Mutating a minibinder against an Entotheonella PARP catalytic domain-containing protein

The target is a PARP catalytic domain-containing protein from Entotheonella, possibly a single domain of it.

Target sequence: MILFHGTDLDSALDILNNGLDATKLIAFQLNRPTQLGMGWYAACDAEVAWFFASLAPGNTGRGYTVIEINIPEPILQQLIASRFALRHTIANVPFRAQQYWFDVAAFVTLNTHAAFRPHTRQEPSHE

Starting binder sequence: SMSLEEFKEVVRIVKKARDEGEPPTEEDRKLLKEIVRRNPGYTLEEVLSMADDFIEIARSEYFQ

Predicted structure:
Amino acid sequence: MILFHGTDLDSALDILNNGLDATKLIAFQLNRPTQLGMGWYAACDAEVAWFFASLAPGNTGRGYTVIEINIPEPILQQLIASRFALRHTIANVPFRAQQYWFDVAAFVTLNTHAAFRPHTRQEPSHE
Amino acid sequence: SMSLEEFKEVVRIVKKARDEGEPPTEEDRKLLKEIVRRNPGYTLEEVLSMADDFIEIARSEYFQ
């Protein structure tokens, strides 16, 4: 399963080099609104992830990007069965799109078994 | 339902007004009217409120 996470460039590089860090995420999200609570969110559609990245508050001229995560299907099913991952419809938007929420308890498993890489955006020059 | 691309335009207009203090241009107003016309399940007020809420949620959900 390939999923997409949009964020600021510094956060993306940290994830690519060091993996997901529960302590950093908890400190960031502690008093912030989230759709399913504290956790890591990854869209099923890359263009949705690019939209999220464009709105990141750390985008103060330092850029933004999208990370690809490739999760072996048995690992994803294990996380879902353990209630450490949930596929859901993105709330409070007028378009229909789905994403996964990952509990911080999933991060060791994701860092061990999933592959993170930069997502190369297809050029939107078709018009 | 409204497309992702249509909602991106609504968010652009709302974000510009919030962050830069720039009111919608005449072109932006025409675009908003057309988007609402194409999506009769939504009022203009609902779409603008959704865009405003989404900006706050998106700013909160990104990971550092």

All structures and effects reported here come from computational prediction of the complex, and none is measured.

1. Re: R59->Q + F63->G on the starting binder, the prediction is tighter binding. In helix 3, Q59 keeps the arginine's contact with target P57 and adds a hydrogen bond to the backbone of target L55. In the tail, G63 only grazes the target, as F63 did, but binder Q64 gains a backbone hydrogen bond to target H5. Glycine may let the tail settle, though neither mutation can be credited alone. This design becomes the incumbent.

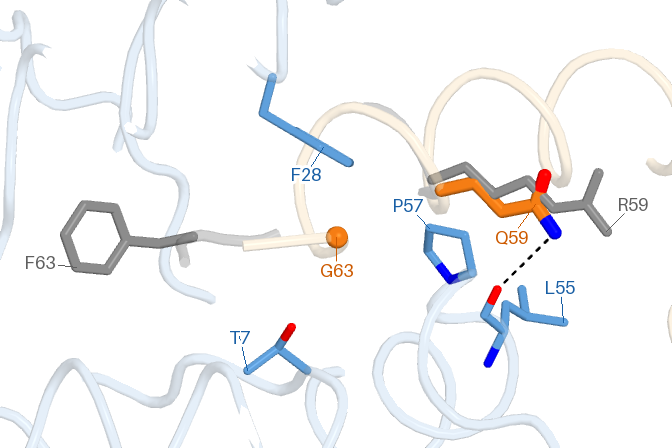
R59->Q + F63->G near target T7, F28, L55 and P57, with the old binder laid onto the new pose, old side chains gray, new ones orange and target residues blue. The close-ups each come from a single predicted structure, whose polar contacts are dashed; the text counts only contacts that most of the models share.

2. The Y42->F change is predicted to hurt binding. Either ring at this binder loop position rests on target P94, so the direct contact does not explain the cost of removing the hydroxyl. Farther away, binder Y62 loses hydrogen bonds to target T7 and A43. The incumbent keeps Y42.

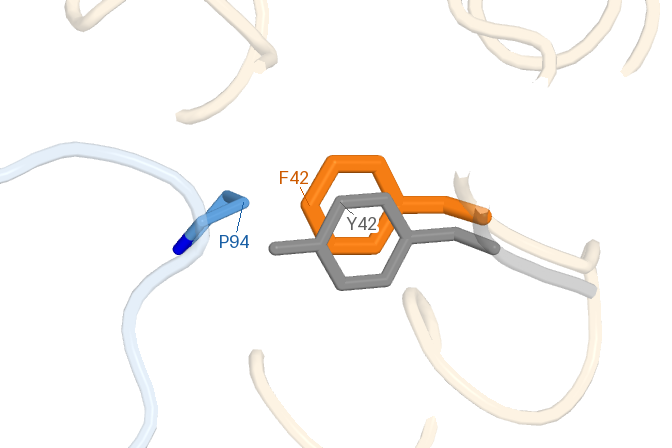
Y42->F beside target P94.

3. When I57->V is introduced, the modelled complex is tighter. Isoleucine in helix 3 lies against target Q35, while valine touches both Q35 and P33. The shorter branched side chain may let the helix sit closer to this target loop. V57 joins the incumbent.

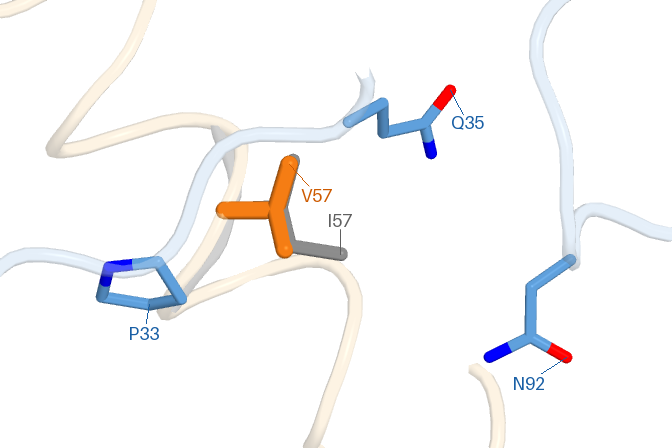
I57->V with target P33, Q35 and N92.

4. The Q59->N variant is expected to associate less readily than the incumbent. Asparagine still touches target P57 but drops the hydrogen bond to the backbone of target L55, plausibly because its amide has one methylene less reach. Q59 stays.

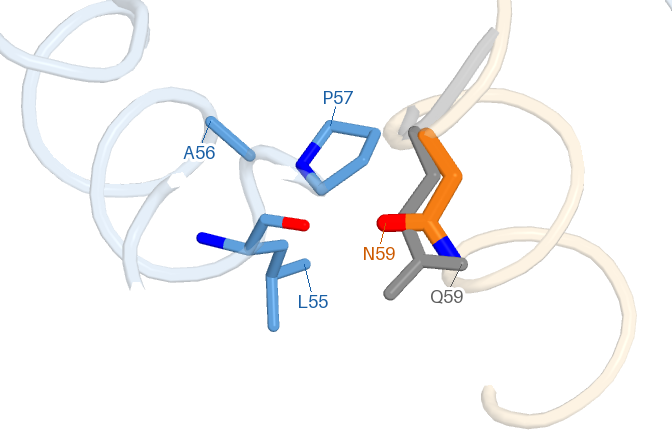
Q59->N with target L55, A56 and P57.

5. Predicted affinity for the D53->Q variant goes down sharply. D53 in helix 3 has no steady target contact, and glutamine merely brushes target N92, so local contacts explain little. Binder V57 loses target P33 and binder Y62 loses target A42 and A43, suggesting a wider shift in seating. D53 stays.

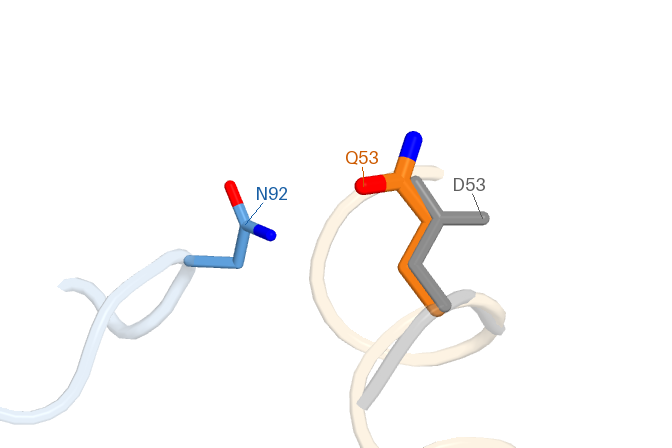
D53->Q beside target N92.

6. Re: Y42->M, the binder is predicted to hold the target more loosely. Methionine still meets target P94, but binder M2 loses its backbone hydrogen bond to that proline, and binder V57 leaves target P33 and Q35. A flexible chain may support this arrangement less well than tyrosine. The incumbent stands.

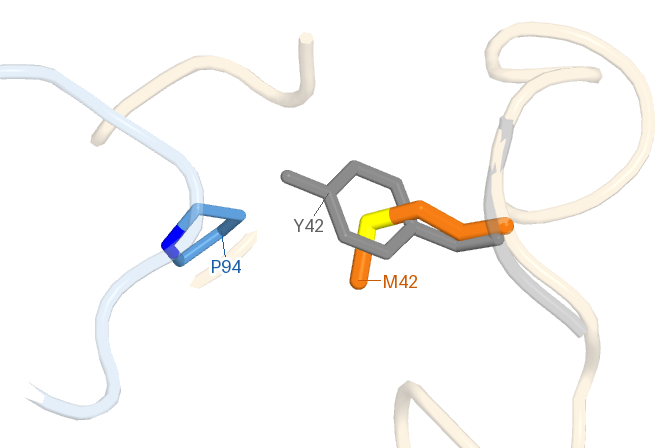
Y42->M beside target P94.

7. The S60->Y change hurts predicted binding badly. Serine, late in helix 3, tucks against target R32 and P33 and hydrogen-bonds to the P33 backbone. Tyrosine gives up P33 and reaches target F28 and P57, while binder Q59 and Q64 lose existing hydrogen bonds. The ring probably displaces a close polar fit, and S60 is retained.

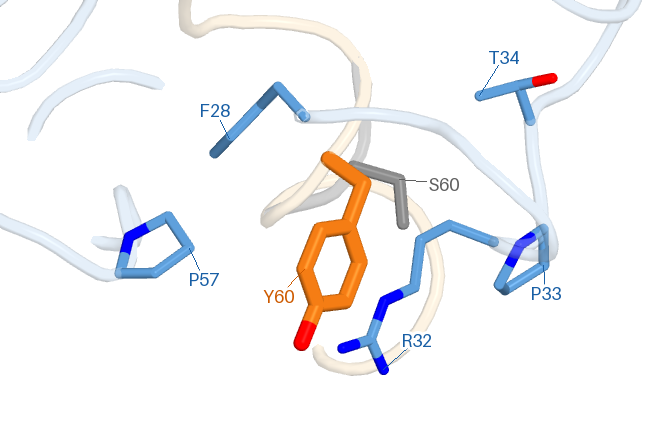
S60->Y among target F28, R32, P33, T34 and P57.

8. When Y42->F is introduced again, now alongside V57, the computed complex is weaker. Contact with target P94 persists, and binder Y62 again loses its hydrogen bond to target A43. The Y42 hydroxyl may help organize the binder itself, though the contacts do not show how. Y42 stays.

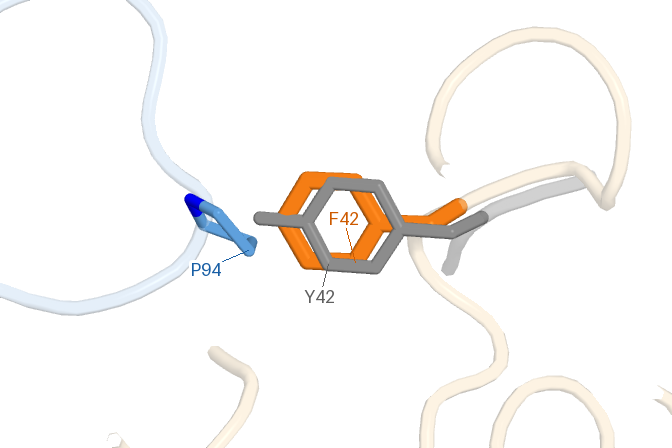
Y42->F next to target P94.

9. The F7->R + M50->L variant is predicted to associate far less readily than the incumbent. Binder F7 in helix 1 normally covers target F51, P94 and F95, and binder M50 in helix 3 meets target N92, V93 and P94. The variant cannot be placed reliably, so its contacts are unknown. A charge in this hydrophobic patch is a plausible cause, but the leucine may also contribute. Both mutations are dropped.

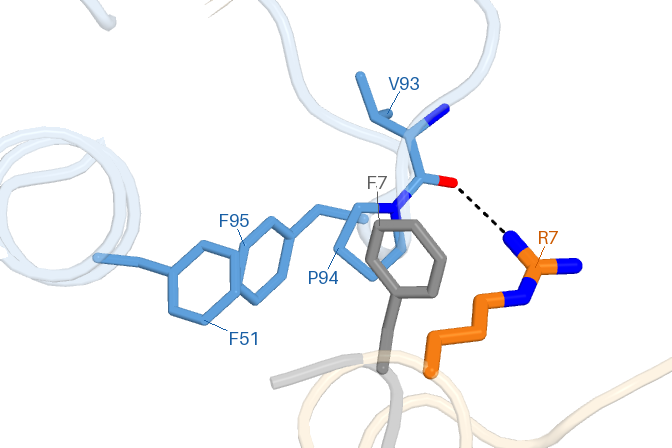
F7->R with target F51, V93, P94 and F95.

10. Predicted affinity for the K8->E variant goes down. Both side chains lean from helix 1 onto target F51, and glutamate removes a like-charge pairing with target R121. That apparent relief does not pay off, perhaps because acidic target E47 is also nearby. The incumbent keeps K8.

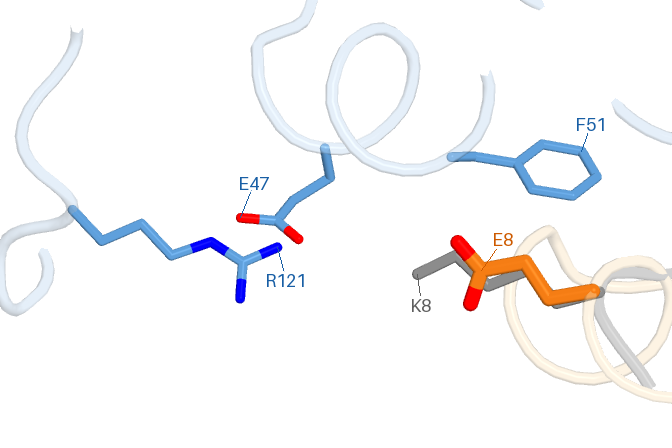
K8->E with target E47, F51 and R121.

11. Re: L4->A, the modelled binding is much looser. Leucine in helix 1 spans target E47, F51 and F95, whereas alanine reaches only F95. Binder M2 also loses its backbone hydrogen bond to target P94. This end of the helix appears to need nonpolar bulk, and L4 stays.

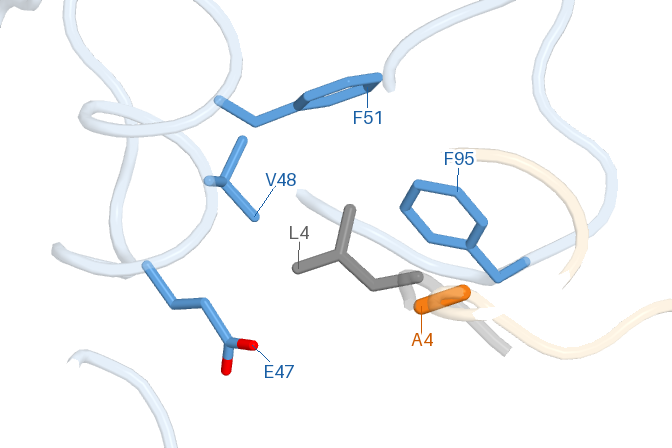
L4->A with target E47, V48, F51 and F95.

12. The L4->M change is roughly neutral for predicted binding. Methionine keeps target E47 and F95 and trades F51 for V48. Taken with the alanine result, this suggests that filling the space matters more than the exact shape. The incumbent remains, with L4.

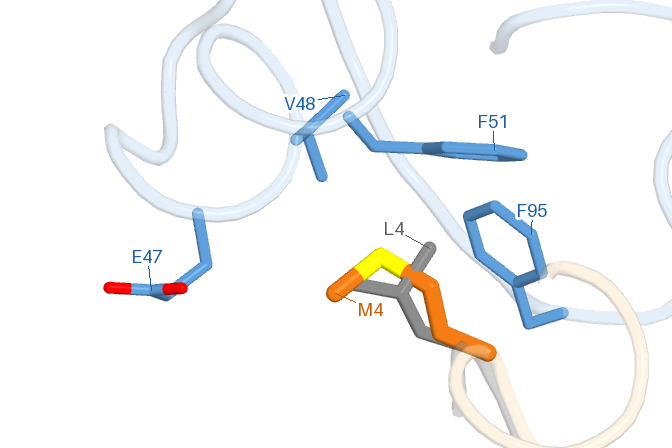
L4->M with target E47, V48, F51 and F95.

13. When E61->V is introduced, the predicted complex is weaker. At the end of helix 3, valine preserves contact with target T34 and Y41 but cannot make glutamate's hydrogen bond to the backbone of target Q35. That polar anchor is likely part of what is missed. E61 stays.

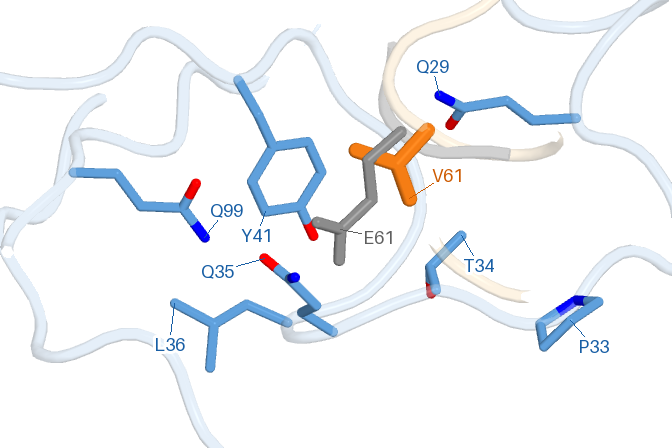
E61->V among target residues including T34, Q35 and Y41.

14. The Y62->F variant is expected to associate less readily than the incumbent. This tail residue still sits among target H5, Y41 and F52, but loses contact with target G6 and A42 and hydrogen bonds to target Q99 and the A43 backbone. One reading is that a ring buried here fits poorly unless it satisfies those polar groups. The mutation is dropped.

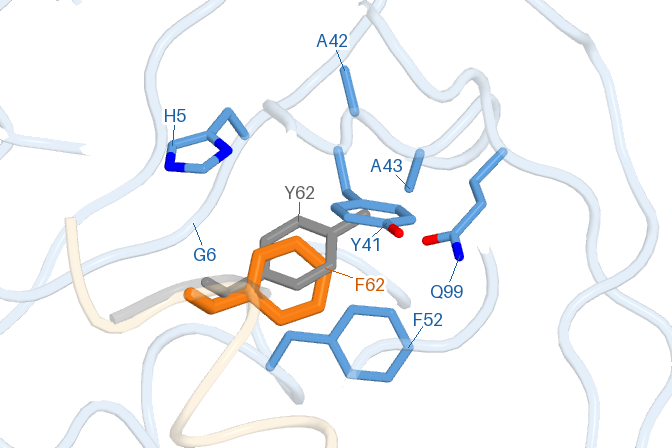
Y62->F among target residues including H5, Y41, A43, F52 and Q99.

15. Predicted affinity for the F7->W + Q59->N variant falls steeply. Tryptophan keeps the phenylalanine's partners and adds target V93, but neighbouring binder L4 loses target E47 and F51. N59 again lacks the hydrogen bond to target L55. Since Q59->N alone costs less, crowding by the larger ring probably adds to the damage. Neither is kept.

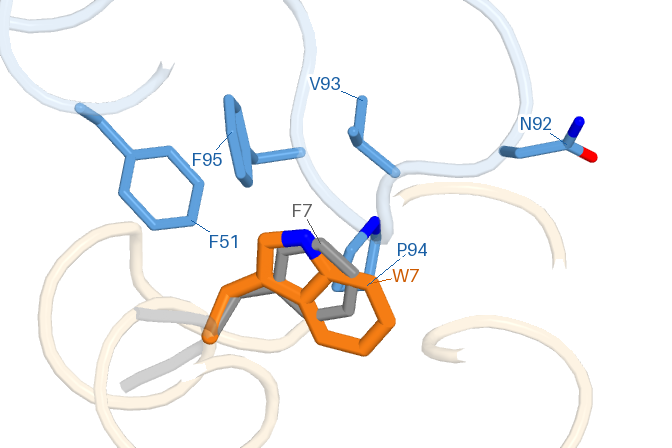
F7->W with target F51, N92, V93, P94 and F95.

16. Re: Y62->A, the binder is predicted to hold the target more tightly. Alanine gives up the tyrosine's whole network, including hydrogen bonds to target T7, A43 and Q99, and touches target A56 instead. Binder D53 gains a hydrogen bond to target N92 and binder A58 meets target F52, although binder Q59 and Q64 lose hydrogen bonds. Removing the ring may let helix 3 seat better, but the contacts alone do not explain the gain. A62 joins the incumbent.

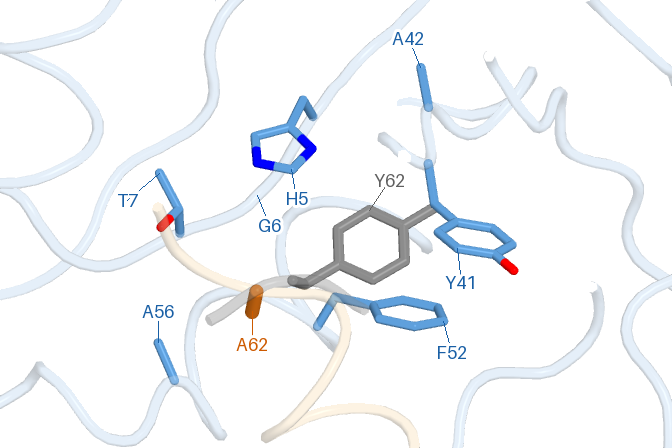
Y62->A among target residues including H5, T7, Y41, F52 and A56.

17. The K8->E + D53->N change is about neutral for computed binding. In this incumbent, binder K8 forms a salt bridge with target E47. Glutamate forfeits it but escapes the repulsion from target R121, while N53 loses the hydrogen bond to target N92. Binder E5 also ceases to sit near the like charge of target E47, so gains and losses may cancel. Neither mutation is carried forward.

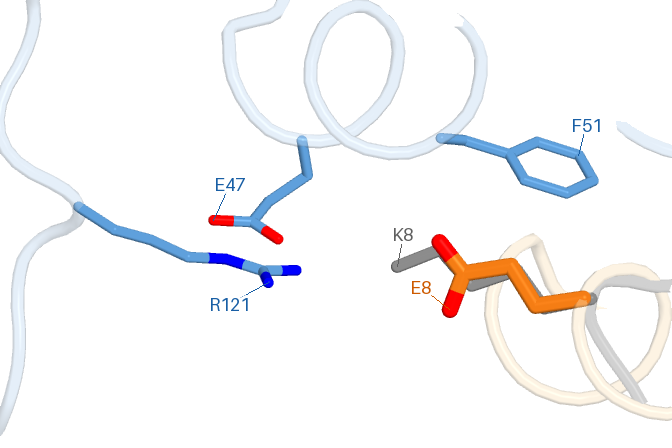
K8->E near target E47, F51 and R121.

18. When E56->D + G63->M is introduced, the predicted complex is about as tight as before. Either acid at binder position 56 only skims target P33. M63 gains contact with target F28 and loses glycine's backbone hydrogen bond to target T7, which binder A62 takes up. The tail seems to exchange comparable contacts, and the incumbent stands.

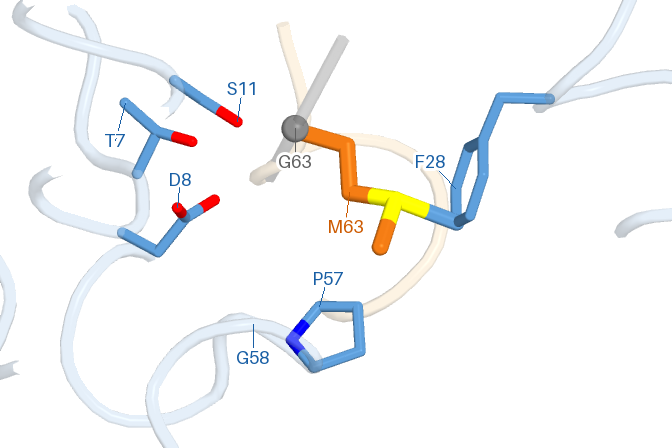
G63->M among target residues including T7, S11, F28 and P57.

The best design is number 16, which carries I57->V + R59->Q + Y62->A + F63->G. It is predicted to bind far better than the start, with a confidently modelled interface.

Final sequence: SMSLEEFKEVVRIVKKARDEGEPPTEEDRKLLKEIVRRNPGYTLEEVLSMADDFIEVAQSEAGQ

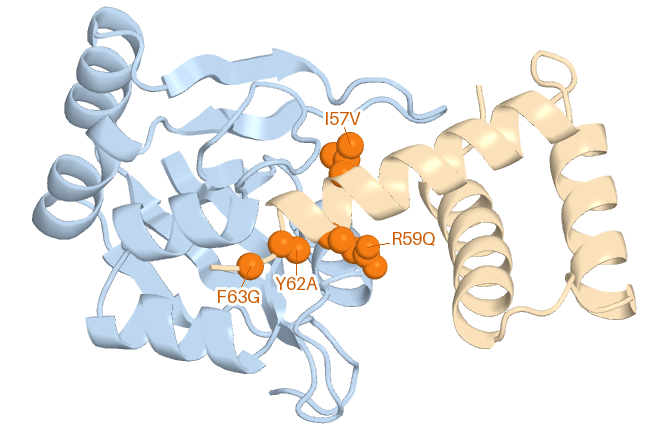
The whole final complex, with the target pale blue, the binder pale orange and the side chains that differ from the start as orange spheres.

The predictions favor a binder that covers the hydrophobic surface of target F51, F52, L55, V93, P94 and F95, here using binder L4, F7, V11, M50, F54 and A58. Binder position 4 needs a sizeable nonpolar chain, with leucine or methionine serving and alanine falling well short. Position 7 is best left as phenylalanine, although arginine and tryptophan are tested only in pairs. Position 42 prefers tyrosine over phenylalanine or methionine. Lysine is the safer choice at position 8, where charge reversal costs on its own but is tolerated alongside N53 and A62.

Along the target loop from R32 to Q35, the predictions favor compact residues and hydrogen bonds to the backbone: valine at binder 57, serine at 60 and glutamate at 61. Nearby, glutamine is preferred to asparagine at binder 59, and aspartate to glutamine at 53. A bulky ring at 60 and valine at 61 are to be avoided. In the tail, position 63 accepts glycine or, together with D56, methionine. Position 62 does best with alanine, ahead of tyrosine and then phenylalanine, so a side chain rich in contacts is not necessarily the one predicted to bind best.